Target, a DUF3791 domain-containing protein from the FCB group: MTYEQLDFTTYCIGLLACRLGMNQRDVYDKLKESSILDDYIVKAYEVLHTFSSDYIADDLLGYMKEKGVIE

Starting binder, an antibody Fv: VH: EVQLVESGGGLVQPGGSLRLSCVASGFTDDYYRMNWVRQAPGKGLEWLSYISSKEGYMYYADSVKGRFTISRDNAKNSMYLQMNSLRAEDTAVYYCVRRDYRRTGGYSPMTFQSWGQGTLVTVSS VL: DIVMTQSPLSLPVTPGEPASISCRSSQSLLLFDRTKLDWYLQKPGQSPQLLIYLGSNRASGVPDRFSGSGSGTDFTLKISRVEAEDVGVYYCMQDFGTYTFGQGTRLEIK

A model of the two together, with the target as the first chain:
């Protein structure tokens, strides 16, 4: 994981924590449990980081619901 | 069932202004995005703008950027489109469209699932 | 800007026969394992309705004669046996950071 990927991952966790009203540790755990963190956020960094913050948040929320880690 | 009802369409002269409204009923979940999509007579669909559920992110297609302003009032379950500097090319049926991720049978698609009936805007001298 | 190109723009079909509609994007719509491409049907006098999401998944209530396929930049919507109720305009739409519809394909019964 590069510095840029780590920074982006931290940024995504912050976006989701705000949207979900959850602390960042719980968001991290759910993203890790679903493999969205390692297989999507990190690996798709080169494209995903170019999208608006609102698009990223909505996309990740939808993916977390698909994976069943949020209601 | 989610229902979307557009209003505010009508006849307006070029250079004029018009404000469209969209009222949602059914539920008030904060995790959905509201959109405007238009369809000129005999033409295809054109996405125009969306506003995020948690504001205040607003995005516009290039064709309307700087002339149209989207807004929402979550307390009234309402969304608005302020249209300024109208042109003949803006003549269309305007749809209010909700993008949501209601879970049904395991998948929760982030798609344009809920559409209003549309409101007609005619820009003519 | 992502350009979405549909073909054909007009598709007359005999009832009971298959139909195929093509959609091409100016750049890949594949983000990891997700194909950011949806299909909509607008029946005469109605608002559009979702048919297919994420390239190949049928929306709730959509008959199994409808199928979506393709990846990258080339996508196909197929109807295995066209019925009279399938008449309307079919749109592909990209969902890759923004939203863009194709020009539409008008399916008609001949």
């Amino acid at each position: 994981m590069t510095y840029e990927q780590l920074d982006f991952t931290t940024y995504c966790i912050g976006l989701l924590a705000c949207r979900l009203g959850m602390n960042q540790r719980d968001v991290y755990d759910k993203l890790k449990e679903s493999s969205i963190l390692d297989d999507y956020i990190v690996k798709a960094y080169e494209v995903l980081h170019t999208f608006s913050s609102d698009y990223i948040a909505d996309d990740l929320l939808g993916y977390m619901k698909e994976k069943g880690v949020i209601e | 069932e989610v229902q979307l009802v557009e209003s505010g369409g009508g006849l307006v002269q070029p250079g004029g202004s018009l404000r469209l409204s969209c009222v949602a009923s059914g539920f008030t979940d904060d995790y959905y995005r509201m959109n405007w999509v238009r369809q000129a007579p005999g033409k295809g669909l054109e996405w125009l703008s969306y506003i995020s559920s948690k504001e205040g992110y607003m995005y516009y297609a290039d064709s309307v950027k700087g002339r149209f302003t989207i807004s929402r009032d979550n307390a009234k379950n309402s969304m608005y489109l302020q249209m300024n500097s109208l042109r003949a090319e803006d003549t269309a049926v305007y749809y209010c469209v909700r993008r949501d991720y209601r879970r049904t049978g395991g998948y929760s698609p982030m798609t344009f699932q809920s559409w209003g009936q549309g409101t007609l805007v005619t820009v003519s001298s | 800007d992502i350009v979405m190109t549909q073909s054909p723009l007009s598709l007359p079909v005999t009832p009971g026969e298959p139909a195929s509609i093509s959609c091409r994007s100016s750049q890949s719509l594949l983000l990891f394992d997700r194909t950011k491409l949806d299909w909509y049907l607008q029946k005469p006098g109605q608002s559009p309705q979702l048919l297919i999401y994420l390239g190949s998944n049928r929306a709730s209530g959509v008959p199994d004669r409808f199928s979506g396929s393709g990846s990258g930049t080339d996508f196909t919507l197929k109807i295995s046996r066209v019925e009279a109720e399938d008449v309307g305009v079919y749109y592909c739409m990209q969902d890759f950071g923004t939203y863009t519809f194709g020009q539409g394909t008008r399916l008609e019964i001949k």

The site on the target is mostly helical. Y40, A44 and V47, with F51 in a loop, offer a hydrophobic surface. The stretch from D54 to E66 is rich in acids and also carries Y55, L61, G62, Y63 and K65. At the start, VL covers the hydrophobic surface and Y55, VH reaches R19, D54 and K65, and both chains meet acidic residues.

Binder residues are marked VH or VL, and unmarked residues are the target's. Numbering is sequential along each chain and follows no antibody scheme. All structures and binding outcomes here are computed, not measured. Each candidate is made from and compared with the reference, the best design so far.

## Candidate 1: VL 97

What's the likely effect of G to P at position 97 of VL? Likely a loss in binding.

The backbone of VL G97, in CDR-L3, hydrogen-bonds to Y55. Proline has no amide hydrogen and restricts the backbone, so it may disturb that arrangement. The candidate has no reliable pose to check this against, and the starting design stays the reference.

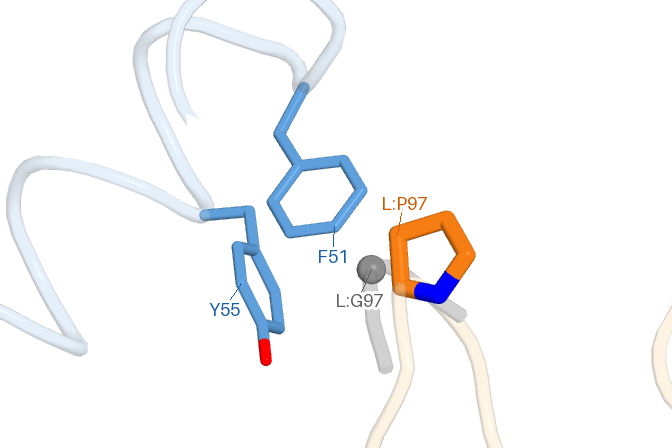
G to P at VL position 97 beside F51 and Y55, with the old residue gray, the new one orange and target residues blue. Here and below, any dashes link polar atoms that lie close in one sampled model; only those that persist from model to model count as bonds in the text.

## Candidate 2: VH 31 and VL 31, 96, 97

Is recognition improved by Y to A at position 31 of VH together with, in VL, L to Q at position 31, F to Y at position 96 and G to L at position 97? No, it is predicted to worsen.

In the reference, VH Y31 lies against R19 and hydrogen-bonds to its backbone. VL L31 covers Y40, A44 and V47, VL F96 meets V47 and F51, and VL G97 bonds to Y55. The candidate cannot be placed with confidence, and no single substitution can be blamed. None is kept.

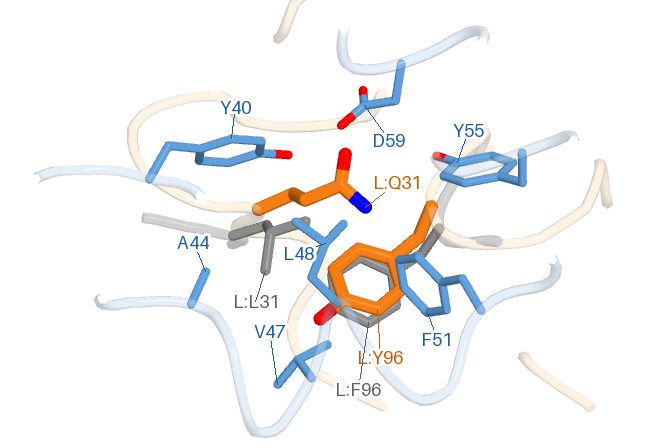
L to Q at VL position 31 and F to Y at VL position 96, laid onto the earlier pose near Y40, V47, F51 and Y55.

## Candidate 3: VL 31

Does L to D at position 31 of VL compromise recognition? Yes, the prediction is that it does.

Leucine here, in CDR-L1, rests on Y40, A44 and V47. Aspartate is shorter and charged, and burying it against that surface would probably be costly. No dependable pose emerges, and leucine stays.

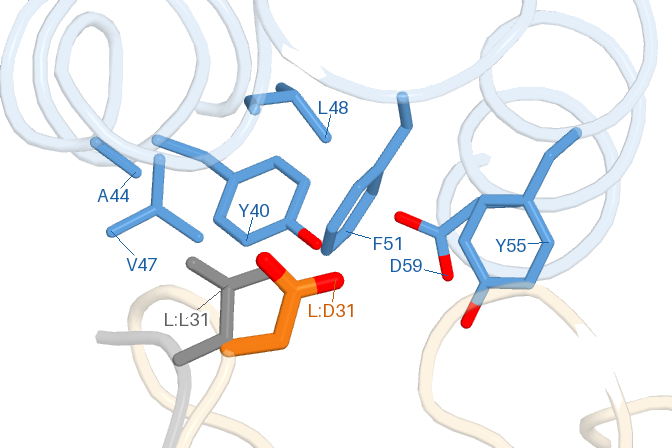
L to D at VL position 31, laid onto the earlier pose near Y40, A44 and V47.

## Candidate 4: VH 101

Does Y to L at position 101 of VH weaken or strengthen binding? Neither; predicted binding is about steady.

Tyrosine in this CDR-H3 position lies against K65, and leucine touches both K65 and L61. Hydrogen bonds appear from VH Y50 to S52, VH S52 to D54 and the VH R102 backbone to K65, while VH R33 loses its packing on D58. A nonaromatic hydrophobic side chain seems acceptable here, but the reference is unchanged.

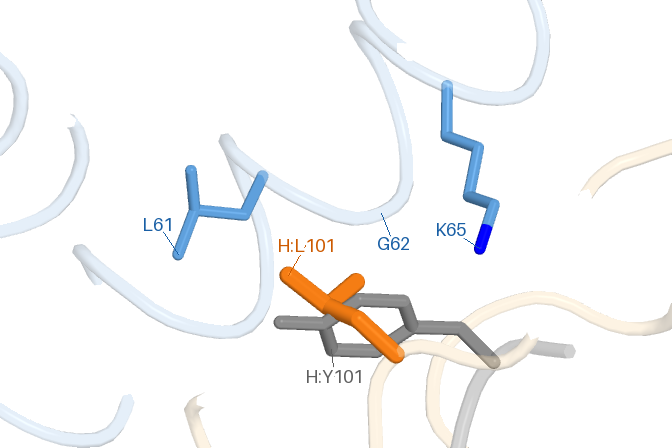
Y to L at VH position 101, with L61, G62 and K65.

## Candidate 5: VL 33

How does D to Y at position 33 of VL alter recognition? It is expected to worsen.

VL D33 only grazes Y63, and the tyrosine version has no trustworthy pose. The contacts do not explain the loss, though the aspartate may help shape CDR-L1. It is retained.

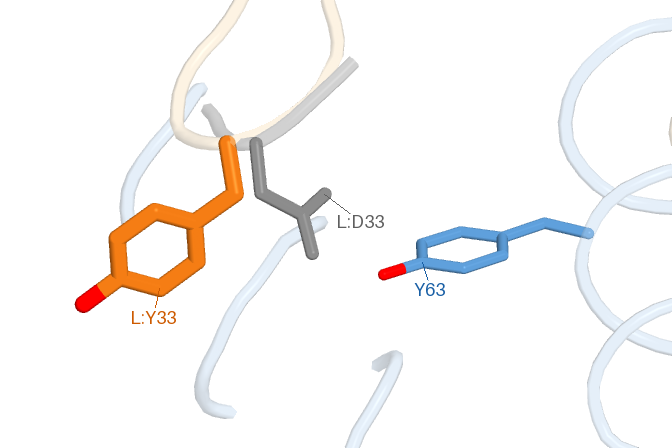
D to Y at VL position 33, beside Y63.

## Candidate 6: VH 33

Is R to K at position 33 of VH worth making? Probably, yes. A gain in binding is predicted.

Arginine in this CDR-H1 position packs and forms a salt bridge with D58, and hydrogen-bonds to the D54 backbone. Lysine forms salt bridges with both D54 and D58, which may outweigh its closeness to the positive R19. VH Y101 also gains packing on L61 and G62. This candidate becomes the reference.

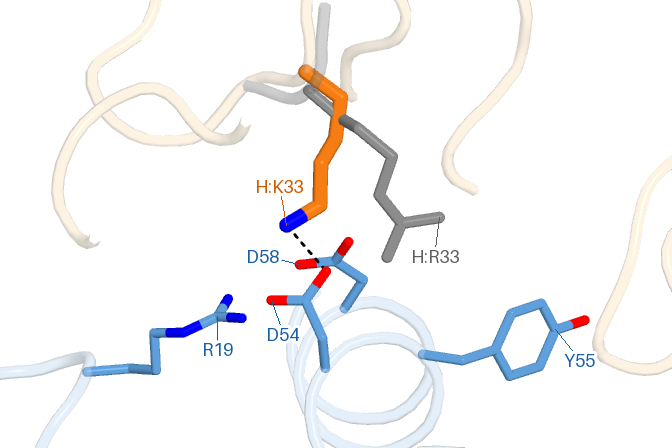
R to K at VH position 33, with R19, D54, Y55 and D58.

## Candidate 7: VL 97

With VH K33 in place, what's the likely effect of G to P at position 97 of VL? Likely a large loss in binding.

The glycine backbone still bonds to Y55 in the reference, and proline again leaves the pose uncertain. The change in VH does not appear to make this loop more tolerant. Glycine stays.

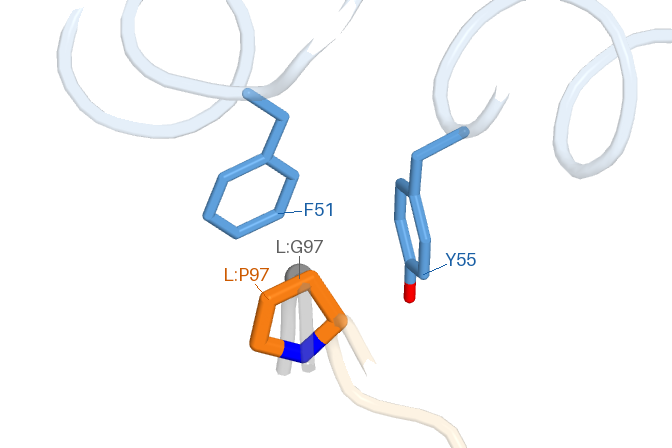
G to P at VL position 97, with F51 and Y55.

## Candidate 8: VL 31

Does L to F at position 31 of VL improve recognition? No, predicted recognition is far worse.

Phenylalanine is hydrophobic like leucine, but its rigid ring may not fit against Y40, A44 and V47. There is no reliable pose to confirm this. Taken with the aspartate result, it suggests that shape matters here as well as hydrophobicity. Leucine is kept.

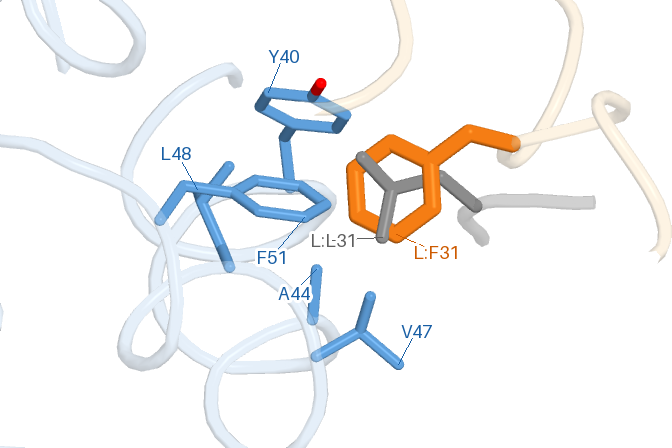
L to F at VL position 31, with Y40, A44, V47, L48 and F51.

## Candidate 9: VL 34

Does R to N at position 34 of VL compromise recognition? Yes, severely, according to the prediction.

Arginine lies against Y40 and Y63 and forms salt bridges with D59 and E66. Asparagine, short and neutral, probably cannot replace either role. The candidate gives no convincing pose and is dropped.

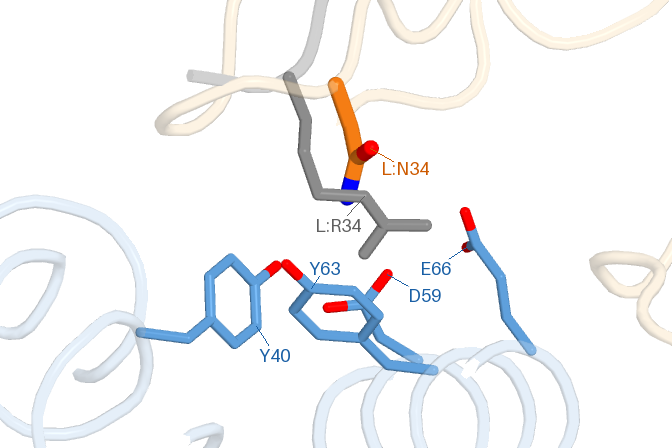
R to N at VL position 34, with Y40, D59, Y63 and E66.

## Candidate 10: VH 29, 107 and VL 32, 96

Take D to Q at position 29 and Y to H at position 107 of VH, with F to N at position 32 and F to M at position 96 of VL. Do they weaken or strengthen binding? They are predicted to weaken it greatly.

VH D29 has no consistent contact, but VH Y107 rests on E66, VL F32 on D39, Y40 and K43, and VL F96 on V47 and F51. Lost aromatic packing may matter, though the pose is uncertain and the effects cannot be separated. The reference stands.

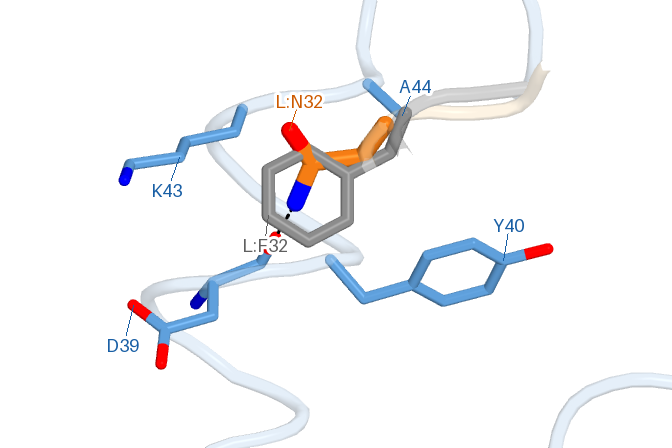
F to N at VL position 32, with D39, Y40, K43 and A44.

## Candidate 11: VH 101

How does Y to W at position 101 of VH alter recognition? It improves in the prediction.

Tyrosine now packs on L61, G62 and K65 and hydrogen-bonds to the D58 backbone. Tryptophan gives up that bond and extends the packing to D58. Since G62 has no side chain, a broad ring can lie close to the helix, which may explain why tryptophan gains where leucine only holds level. VL R34 gains a hydrogen bond to Y40 but loses its E66 salt bridge, and VL L31 loses contact with A44. This is the new reference.

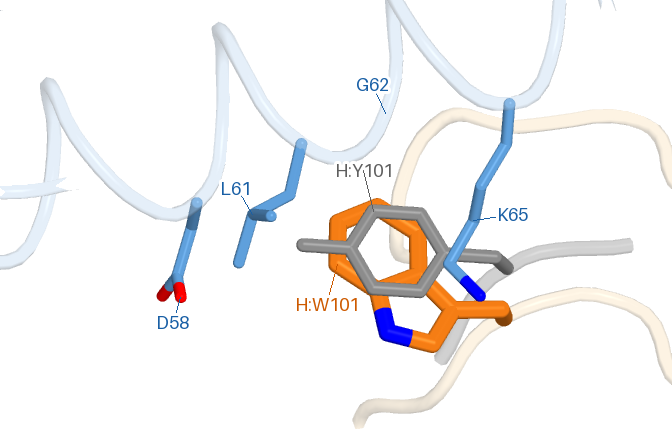
Y to W at VH position 101, with D58, L61, G62 and K65.

## Candidate 12: VH 108

Is S to G at position 108 of VH worth making? Probably, yes; binding is predicted to rise.

Serine only brushes G62 and K65, and glycine just as lightly touches these and E66. VL R34 regains its salt bridge with E66, while VH Y107 loses its packing there. The benefit may be indirect, with glycine letting CDR-H3 settle differently. The substitution is carried forward.

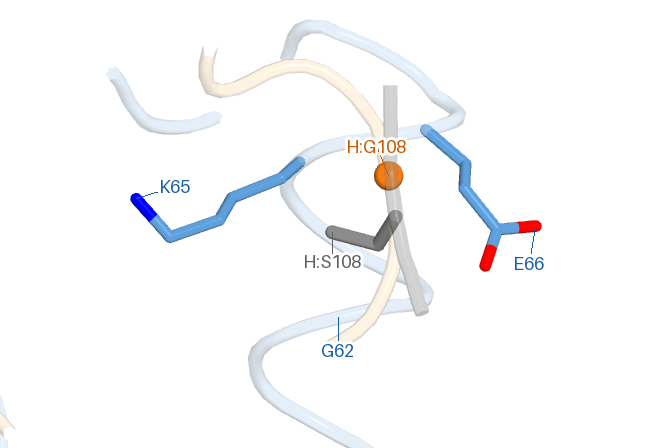
S to G at VH position 108, with G62, K65 and E66.

## Candidate 13: VL 31, 96, 97, 98

What's the likely effect of combining, in VL, L to F at position 31, F to Y at position 96, G to F at position 97 and T to E at position 98? Likely a large loss in binding.

In the reference, VL L31 reaches Y40, A44, V47 and L48, VL F96 covers V47 and F51, VL G97 bonds to Y55, and VL T98 grazes it. The candidate has no dependable pose. Phenylalanine at VL position 31 was harmful alone and may account for the loss, leaving the other substitutions unresolved. None is kept.

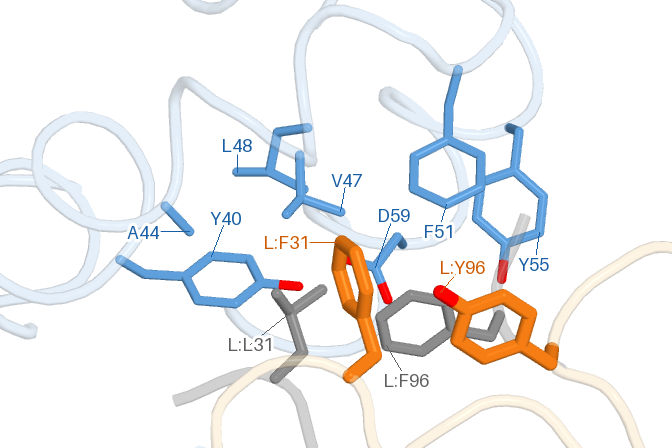
L to F at VL position 31 and F to Y at VL position 96, near Y40, V47, F51 and Y55.

## Candidate 14: VH 109

Does P to G at position 109 of VH improve recognition? No, it is predicted to worsen sharply.

Proline makes only light contact with G62 and E66, and glycine makes no steady contact. VL Y99 loses its packing on Y55, although VH K33 is no longer close to R19. These shifts hardly explain so large a loss; proline may be holding CDR-H3 in shape. It stays.

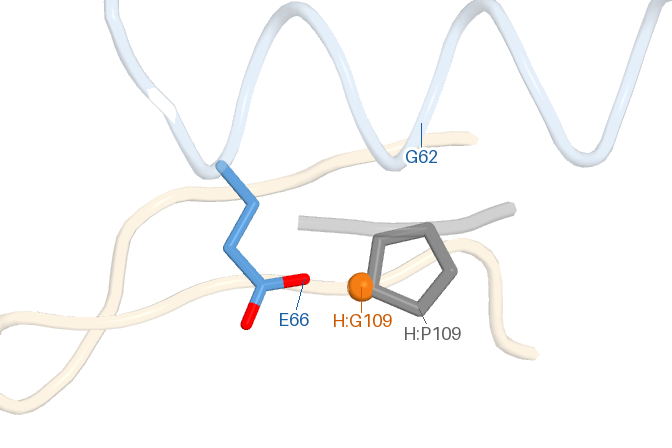
P to G at VH position 109, with G62 and E66.

## Candidate 15: VH 109

Does P to L at position 109 of VH compromise recognition? Yes, a large loss is expected.

Leucine also fails to keep proline's light contacts. VL F32 gains packing on K43, and VL Y99 again loses Y55. Both a smaller and a larger residue fare badly, which points to proline's backbone constraint as the useful feature. The reference is unchanged.

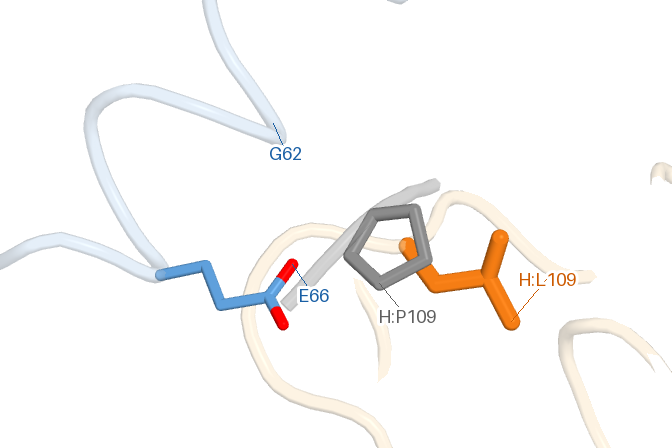
P to L at VH position 109, with G62 and E66.

## Candidate 16: VL 97

On the current reference, does G to P at position 97 of VL weaken or strengthen binding? It greatly weakens predicted binding.

This time there is a pose to examine. Proline packs on F51 and Y55, and VL K36 gains a hydrogen bond to Y55. However, the glycine's backbone bond to Y55 is gone, as are a hydrogen bond from VL D95 to Y55, the VL Y99 packing and the bond from VL R34 to Y40. The new packing apparently cannot make up for these losses, and glycine stays.

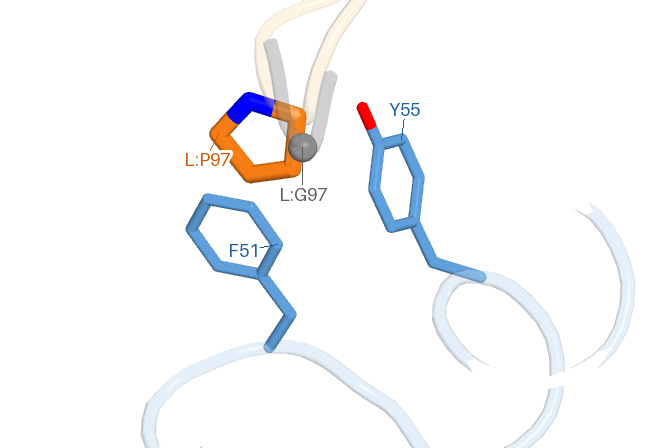
G to P at VL position 97, next to F51 and Y55.

## Candidate 17: VL 34

How does R to M at position 34 of VL alter recognition? It becomes far worse in the prediction.

Methionine keeps the packing on Y40 but loses arginine's hydrogen bond to it, the Y63 contact and the salt bridges with D59 and E66. VL L31 also loses L48, VL D33 its hydrogen bond to Y63, and VL Y99 its contact with Y55. Both neutral replacements fare badly, so positive charge probably matters along with reach. Arginine is kept.

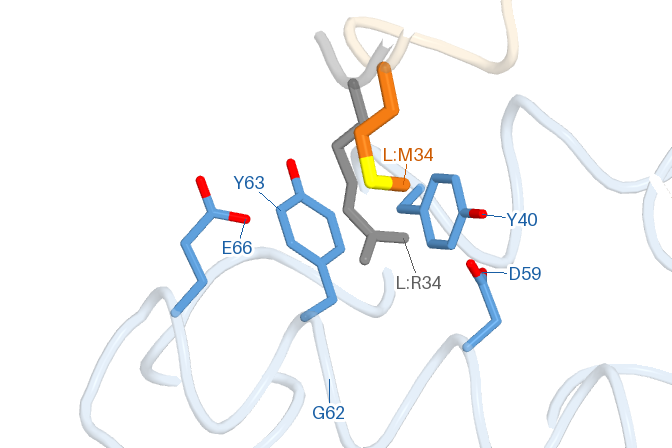
R to M at VL position 34, with Y40, D59, G62, Y63 and E66.

## Candidate 18: VH 52, 104 and VL 32, 99

Consider S to T at position 52 and T to G at position 104 of VH, with F to T at position 32 and Y to T at position 99 of VL. Are they worth making? Probably, yes. Stronger binding is predicted.

VH T52 packs on D54, which serine only grazed, while VH position 104 has no steady contact either way. At VL position 32, packing moves from D39 and Y40 to Y40, K43 and A44. VL T99 gives up the Y55 contact, so losing it is unlikely by itself to explain the earlier declines.

Elsewhere, VH Y59 gains a hydrogen bond to D54, VH W101 picks up packing on D58 and G62, and VH K33 is no longer near R19. VH Y57 loses D54, and VL L31 loses L48. No one substitution can take the credit, and all are carried forward.

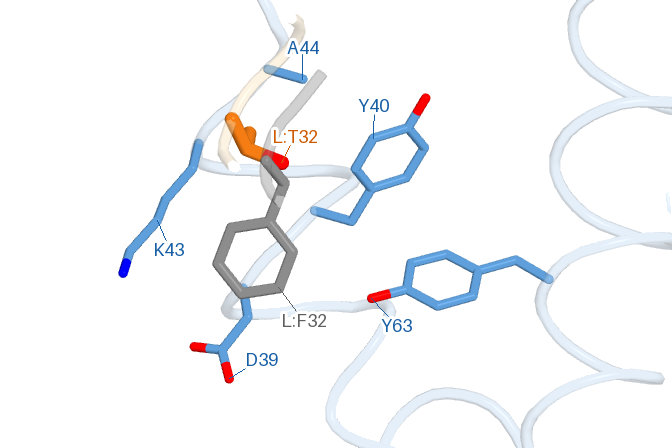
F to T at VL position 32, with D39, Y40, K43, A44 and Y63.

## The resulting design

Candidate 18 is the best overall, with a confidently modelled interface and far better predicted binding than the start. It carries K33, T52, W101, G104 and G108 in VH, and T32 and T99 in VL.

Its sequence: VH: EVQLVESGGGLVQPGGSLRLSCVASGFTDDYYKMNWVRQAPGKGLEWLSYITSKEGYMYYADSVKGRFTISRDNAKNSMYLQMNSLRAEDTAVYYCVRRDWRRGGGYGPMTFQSWGQGTLVTVSS VL: DIVMTQSPLSLPVTPGEPASISCRSSQSLLLTDRTKLDWYLQKPGQSPQLLIYLGSNRASGVPDRFSGSGSGTDFTLKISRVEAEDVGVYYCMQDFGTTTFGQGTRLEIK

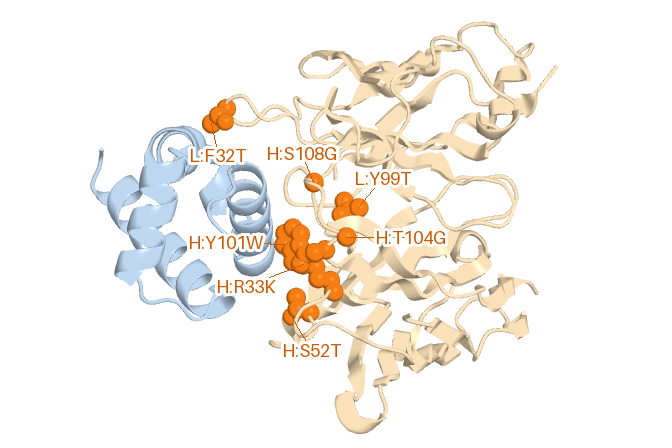
The final complex, with the target pale blue, the binder pale orange and side chains that differ from the start as orange spheres.

## What this target wants

The predictions favor positive side chains facing the target's acids: lysine at VH 33 for D54 and D58, and arginine at VL 34 for E66 and the rings of Y40 and Y63. VL K36 pairs with D59. VH Y50, T52 and Y59 surround D54, while VH Y31 meets R19, VH M110 meets D58, and VH Y107 meets K65 and E66, though none of these is tested alone.

For packing, they favor a broad aromatic ring, tryptophan, at VH 101 over D58, L61, G62 and K65, and leucine at VL 31 against Y40, A44 and V47. VL F96 covers V47 and F51 but is changed only in groups. Loop shape also seems to count, with glycine at VL 97 supplying a backbone bond to Y55, and glycine at VH 108 followed by proline at 109.

The changes predicted to cost binding, and so best avoided, are aspartate or phenylalanine at VL 31, tyrosine at VL 33, neutral replacements at VL 34, proline at VL 97, and glycine or leucine at VH 109.